# Editing a nanobody against a DUF4911 protein

The target is a DUF4911 domain-containing protein from Halobacteroidaceae.

Target sequence: MTSTSIIKIKVPKQELAFIDKIIKAYEGLAMVTVIGTEGEIGLLRLEVTSGTKEDILKIIKDLQKKVNLEIVKK

Starting nanobody, numbered sequentially: EVQLVESGGGVVQPGGSLRLSCAASGSSFEIYVMAWYRQAPGKQRELVALIHFEDLIYSADSVKGRFTISRVNAKDTVYLQMNSLRPEDTALYYCYMLVPLRGSYLDYWGQGTLVTVSS

All structures and effects on binding here are a prediction model's plausible guesses, not measurements.

## The loops facing the target's helices

Step 1, p.Tyr32Gln + p.Phe53Tyr, is computed to be about neutral, so the starting design remains the running best. In CDR1, Gln32 still rests against target Phe18, and in CDR2, Tyr53 still meets target Lys66. Keeping these partners may explain why little changes, although the binder's Arg45 loses its salt bridge to target Glu27.

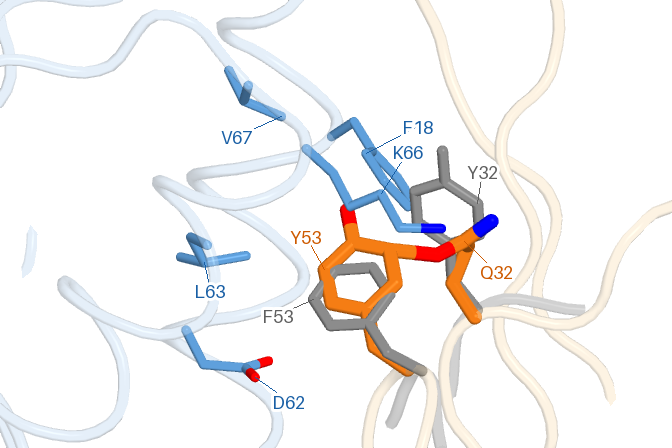
p.Tyr32Gln + p.Phe53Tyr near target Phe18 and Lys66, with old side chains gray, new ones orange and target residues blue in all close-ups. These views use one predicted model apiece and draw its polar contacts as dashes; the text counts only contacts that most of the models share.

Step 2, p.Tyr32Leu + p.His52Thr, is predicted to destabilize the complex. The variant cannot be placed reliably and is dropped. His52 in CDR2 hydrogen-bonds to target Tyr26 and Asp62, and the shorter threonine may reach neither, though the paired edit leaves the cause uncertain.

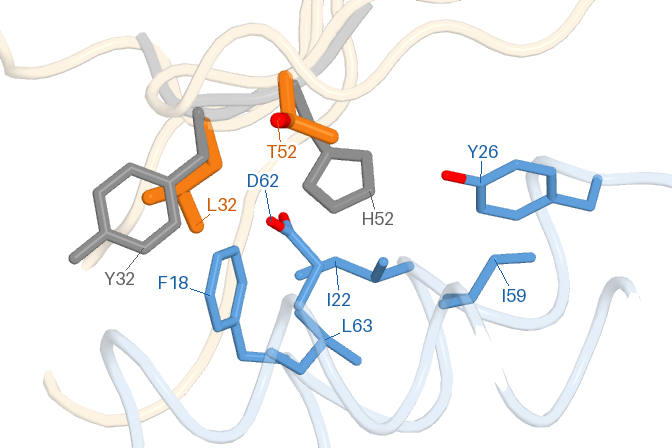
p.Tyr32Leu + p.His52Thr overlaid on the earlier pose, near target Phe18, Tyr26 and Asp62.

Step 3, p.Gly103Asn + p.Ser104Tyr, is computed to be unfavorable and is not kept. These small CDR3 residues only graze the target around Gln14, Ala17 and Phe18. No dependable binding arrangement emerges, perhaps because larger residues crowd or reshape the loop.

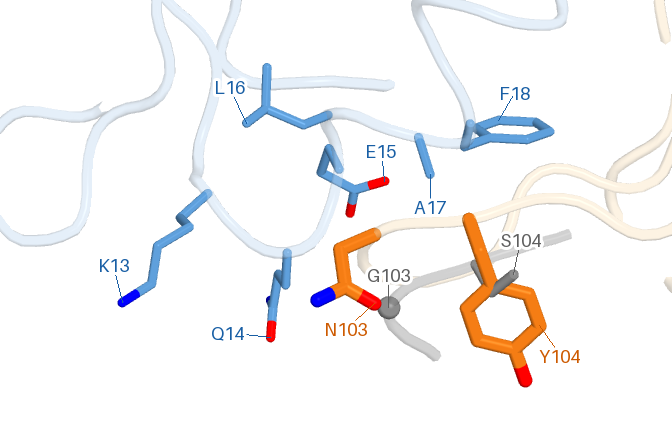
p.Gly103Asn + p.Ser104Tyr overlaid on the earlier pose, near target Gln14, Ala17 and Phe18.

Step 4, p.Val33Ile + p.Tyr58Asn, is predicted to be destabilizing, leaving the running best unchanged. Val33 in CDR1 has no consistent partner, whereas Tyr58 in CDR2 lies against target Tyr26 and Leu29. A small, polar asparagine probably covers that hydrophobic patch poorly, and the variant's placement is uncertain.

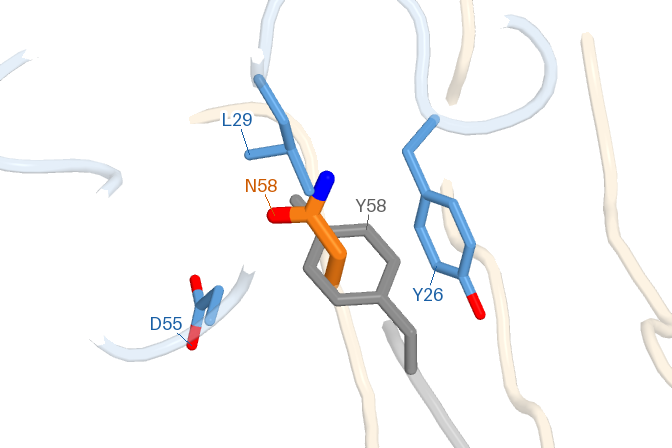
p.Tyr58Asn near target Tyr26 and Leu29.

## Around target Asp62, Lys21 and Phe18

Step 5, p.His52Asn + p.Asp107Glu, is computed to be strongly favorable and becomes the running best. Asn52 keeps the hydrogen bond to target Asp62 but gives up the one to Tyr26. In CDR3, Glu107 retains the salt bridge to target Lys21 and now also lies along that side chain, plausibly thanks to its extra methylene. Framework Leu47 gains contact with target Glu27 as Arg45 loses its bridge there. Neither edit can be credited alone.

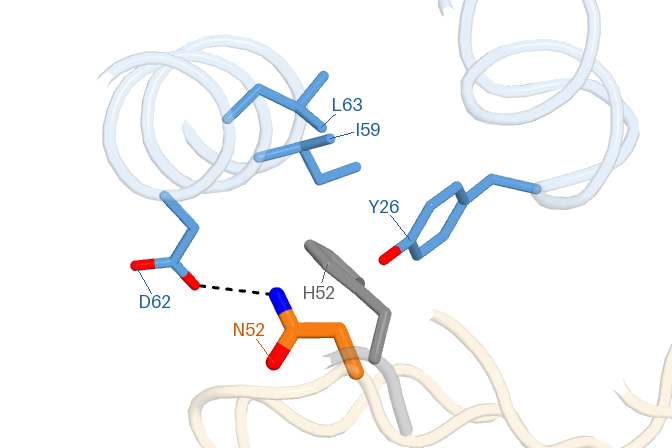
p.His52Asn near target Tyr26 and Asp62.

Step 6, p.Tyr32Leu + p.Pro100Tyr, is predicted to stabilize the complex, and both edits carry forward. Leu32 keeps target Phe18 but loses Lys66, while Tyr100 in CDR3 lacks the proline's contact with Phe18. The benefit may be indirect: the binder's Val33 and Phe53 now reach target Ile22, and its Tyr105 hydrogen-bonds to target Glu15. Meanwhile, Glu107 loses its salt bridge.

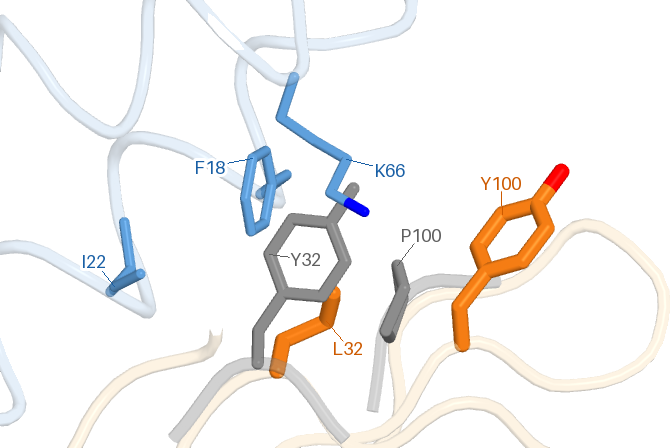
p.Tyr32Leu + p.Pro100Tyr near target Phe18, Ile22 and Lys66.

## The lysines and the hydrophobic patches

Step 7, p.Glu30Gln + p.Glu54Trp, is computed to be strongly unfavorable and is discarded. Glu30 in CDR1 pairs with target Lys66, and Glu54 in CDR2 with target Lys65. Both salt bridges disappear. Trp54 finds target Phe18, Leu63 and Lys66 instead, but that nonpolar contact apparently does not compensate.

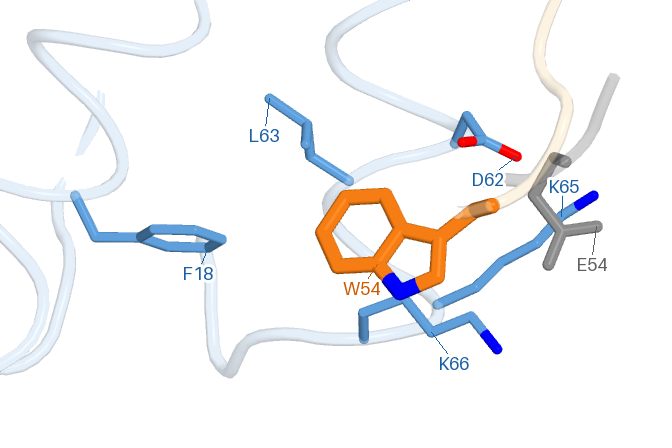
p.Glu54Trp near target Phe18, Leu63, Lys65 and Lys66.

Step 8, p.Glu30Ser + p.Tyr105Arg, is predicted to destabilize the complex greatly, so the running best stands. Serine cannot form the salt bridge to target Lys66. Arginine removes an aromatic ring from target Phe18 and brings positive charge near Lys21. Either could explain why the variant has no reliable placement.

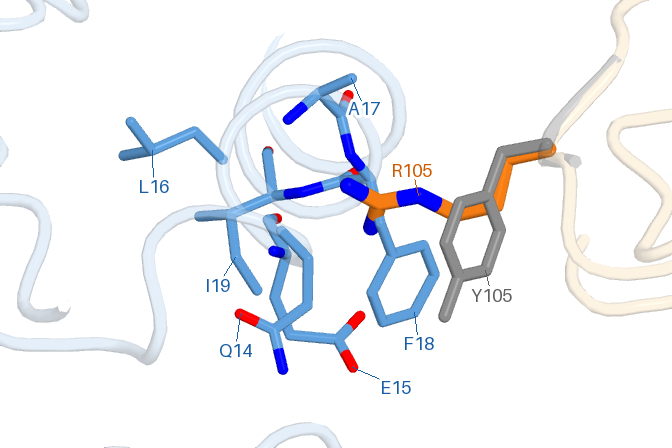
p.Tyr105Arg overlaid on the earlier pose, near target Glu15 and Phe18.

Step 9, p.Tyr58Asp + p.Leu98Gly, is also dropped, being computed as highly unfavorable. Leu98 in CDR3 sits against target Phe18, Lys21 and Ile22, where glycine would leave a gap. Asp58 would put a charge against target Tyr26 and Leu29. With both hydrophobic contacts presumably weakened, the model finds no convincing complex.

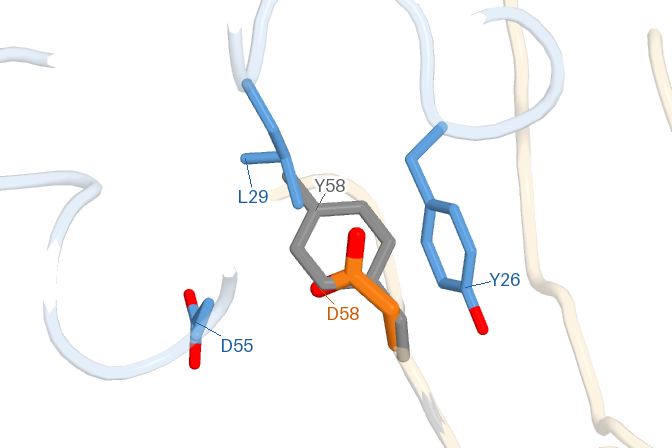
p.Tyr58Asp overlaid on the earlier pose, near target Tyr26, Leu29 and Asp55.

## CDR2 and Leu98

Step 10, p.Asn52Phe + p.Glu107Asp, is predicted to be strongly destabilizing and is rejected. Phe52 touches target Phe18, Ile22, Leu63 and Lys66 but cannot hydrogen-bond to Asp62 through its side chain. Asp107 forms a salt bridge to target Lys21, while the binder's Glu30 loses its bridge to Lys66. The bulky ring may shift the interface, so extra contacts need not mean a better fit.

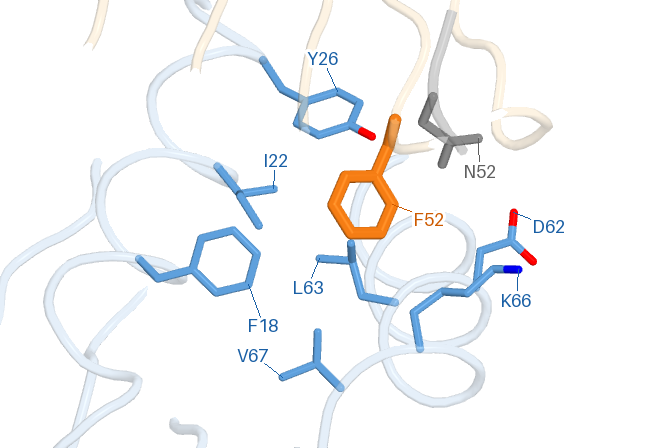
p.Asn52Phe near target Phe18, Ile22, Asp62 and Leu63.

Step 11, p.Asn52Thr + p.Glu54Asn, is computed to be very unfavorable, and neither edit is kept. The changes threaten the hydrogen bond to target Asp62 and remove the charge that pairs with Lys65. As in step 2, a variant carrying Thr52 cannot be positioned with confidence.

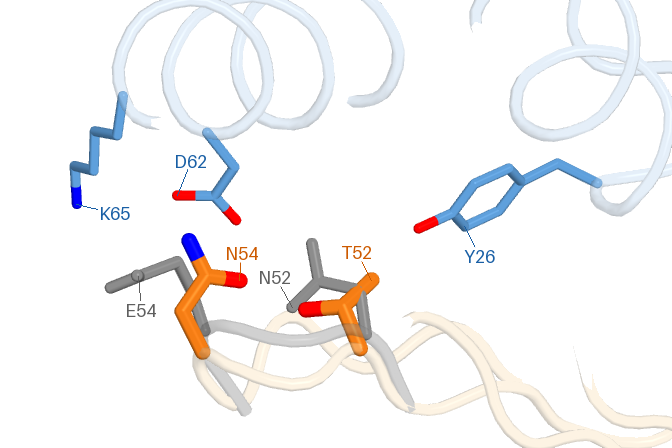
p.Asn52Thr + p.Glu54Asn overlaid on the earlier pose, near target Asp62 and Lys65.

Step 12, p.Asn52His + p.Leu98Ser, is predicted to destabilize the complex severely and is set aside. No trustworthy arrangement emerges. Histidine could bond to target Asp62 in the starting design, so suspicion falls on a small, polar serine facing target Phe18 and Ile22. However, undoing part of step 5 may also cost something.

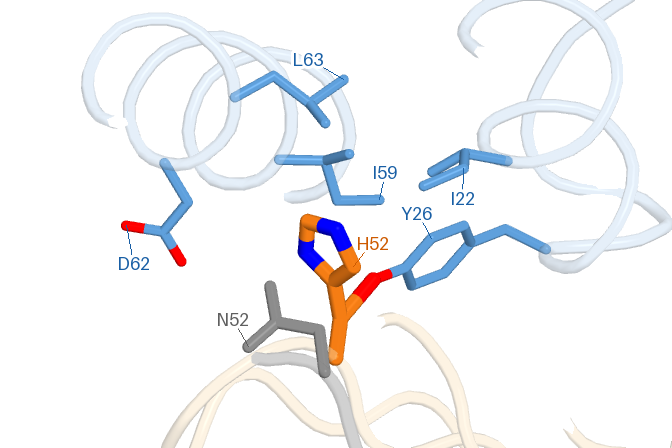
p.Asn52His near target Tyr26 and Asp62.

Step 13, p.Glu54Thr + p.Leu98Lys, is computed to be strongly unfavorable, and the running best stays. Threonine gives up the charge pairing with target Lys65. Lysine would bring a positive charge to a largely nonpolar site beside target Lys21. These explanations are tentative, since the variant's placement is unresolved.

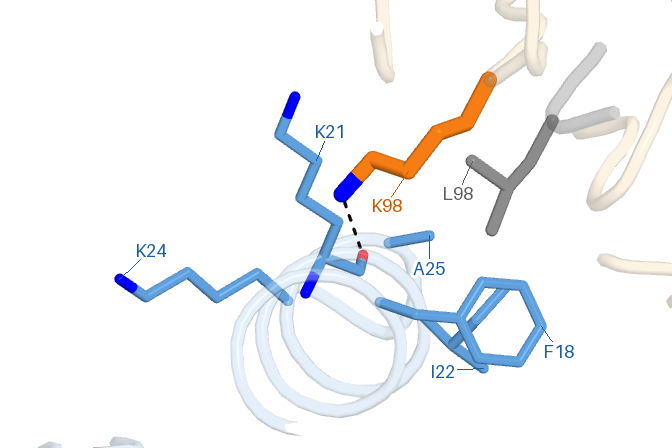
p.Leu98Lys near target Phe18, Lys21 and Ile22.

Step 14, p.Phe53Leu + p.Glu54Asn, brings a large predicted destabilization and is not retained. Phe53 spans target Ile22, Asp62, Leu63 and Lys66, but leucine reaches only Lys66. Asn54 replaces a like-charge encounter with target Asp62 by a hydrogen bond, yet loses the bridge to Lys65. That relief seems too small to offset the losses.

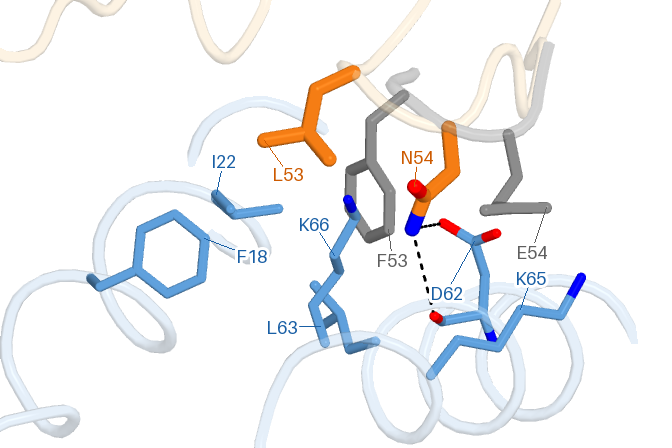
p.Phe53Leu + p.Glu54Asn near target Asp62, Leu63, Lys65 and Lys66.

## Target Phe18, Tyr26 and their neighbors

Step 15, p.Val33Lys + p.Tyr105Lys, is computed to be highly unfavorable and is dropped. Val33 touches target Ile22, while Tyr105 covers target Phe18 and hydrogen-bonds to Glu15 and Lys21. Charged, flexible lysines are probably poor partners for Ile22 and Phe18, and no dependable complex is found.

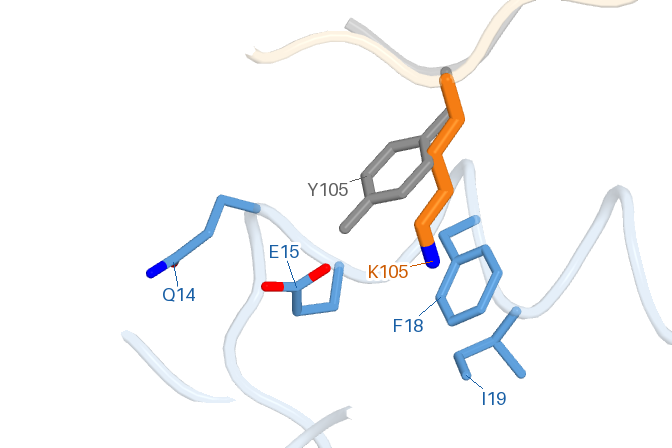
p.Tyr105Lys overlaid on the earlier pose, near target Glu15 and Phe18.

Step 16, p.Tyr58Leu + p.Tyr96Trp, is predicted to destabilize the complex greatly and is discarded. The variant's position is again uncertain. Leucine is hydrophobic but lacks the broad ring that meets target Tyr26 and Leu29. At the base of CDR3, tryptophan may be too large where Tyr96 touches target Ala25.

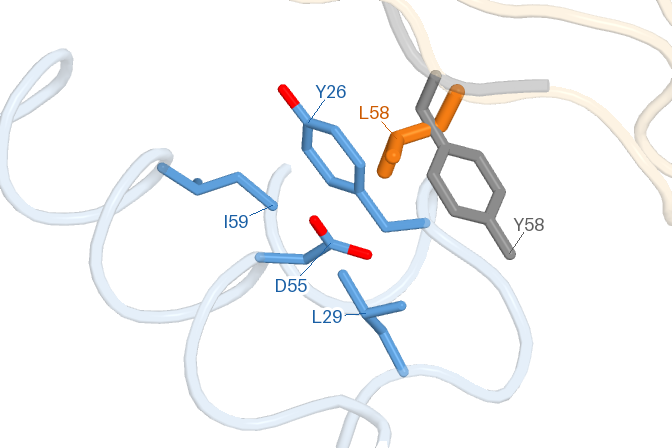
p.Tyr58Leu near target Tyr26 and Leu29.

Step 17, p.Leu32Asp + p.Tyr100Arg, is computed to be favorable and becomes the running best. Asp32 keeps contact with target Phe18 and adds a salt bridge to Lys66. Unlike the unengaged tyrosine, Arg100 bridges to target Glu15 and lies against Phe18, Lys66 and Val67. The binder's Gly103 also gains a backbone hydrogen bond to target Gln14, although Tyr105 loses its hydrogen bonds. Matching charges on either side of Phe18 plausibly accounts for the pair's benefit.

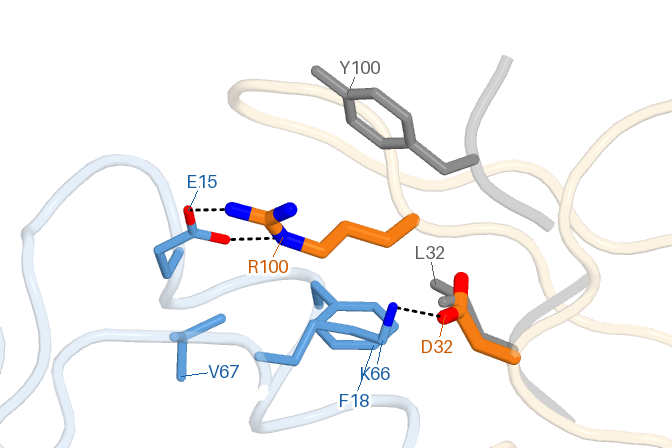
p.Leu32Asp + p.Tyr100Arg near target Glu15, Phe18, Lys66 and Val67.

Step 18, p.Tyr58Arg + p.Ser104Phe, is predicted to be strongly destabilizing and is not kept. Arg58 still touches target Tyr26 and Leu29 and even adds a salt bridge to Asp55, so its contacts do not explain the result. Phe104 finds no consistent partner, while Arg100 loses target Phe18 and Lys66, and Gly103 loses its backbone bond. CDR3 may have been displaced.

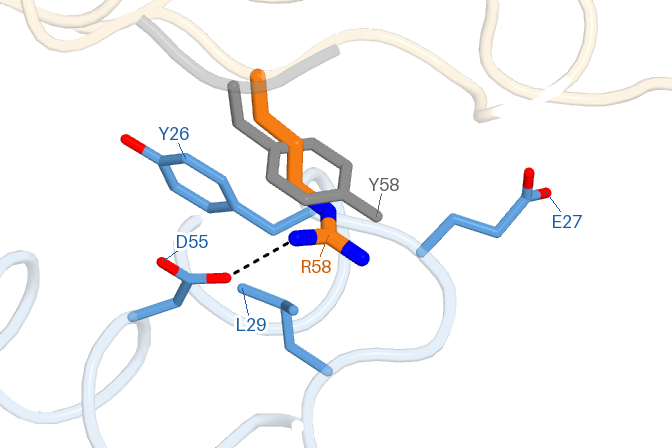
p.Tyr58Arg near target Tyr26, Leu29 and Asp55.

## The whole interface

The best design comes from step 17 and carries p.Tyr32Asp + p.His52Asn + p.Pro100Arg + p.Asp107Glu relative to the start. Its interface is modelled with confidence, and it is computed to be far more favorable than the starting design.

Its sequence: EVQLVESGGGVVQPGGSLRLSCAASGSSFEIDVMAWYRQAPGKQRELVALINFEDLIYSADSVKGRFTISRVNAKDTVYLQMNSLRPEDTALYYCYMLVRLRGSYLEYWGQGTLVTVSS

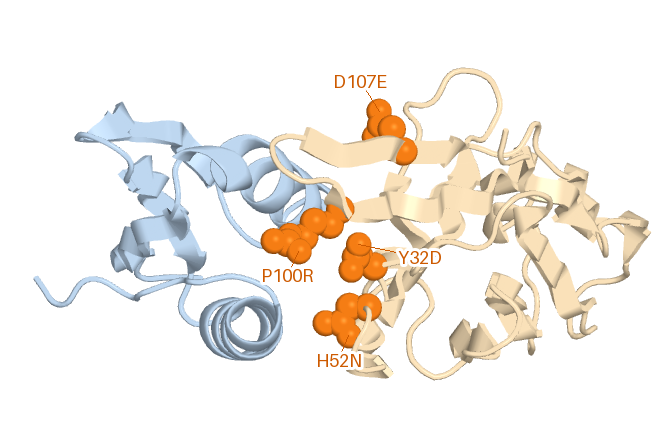
The final complex, with the target pale blue, the binder pale orange and side chains that differ from the start as orange spheres.

The predictions favor hydrophobic cover for the target's exposed nonpolar residues. Binder Leu98 and Tyr105 meet target Phe18, Val33 and Leu98 meet Ile22, and Phe53 meets Leu63, where tyrosine at 53 also appears tolerable. Tyr58 covers target Tyr26 and Leu29, beside the untested binder residues Tyr37, Leu47 and Leu50 around target Ala25 to Glu27.

Around these patches, they favor complementary polar groups: acids at binder positions 30 and 32 for target Lys66, at 54 for Lys65 and at 107 for Lys21. Arg100 suits target Glu15, and a compact hydrogen-bond donor, Asn52, suits target Asp62.

Because every edit was tested in a pair, individual preferences remain inferences. Still, the predictions argue against removing the acids at binder positions 30 and 54, putting small or charged residues at 58 and 98, placing a positive charge at 105, and adding bulky rings at 52 or 104.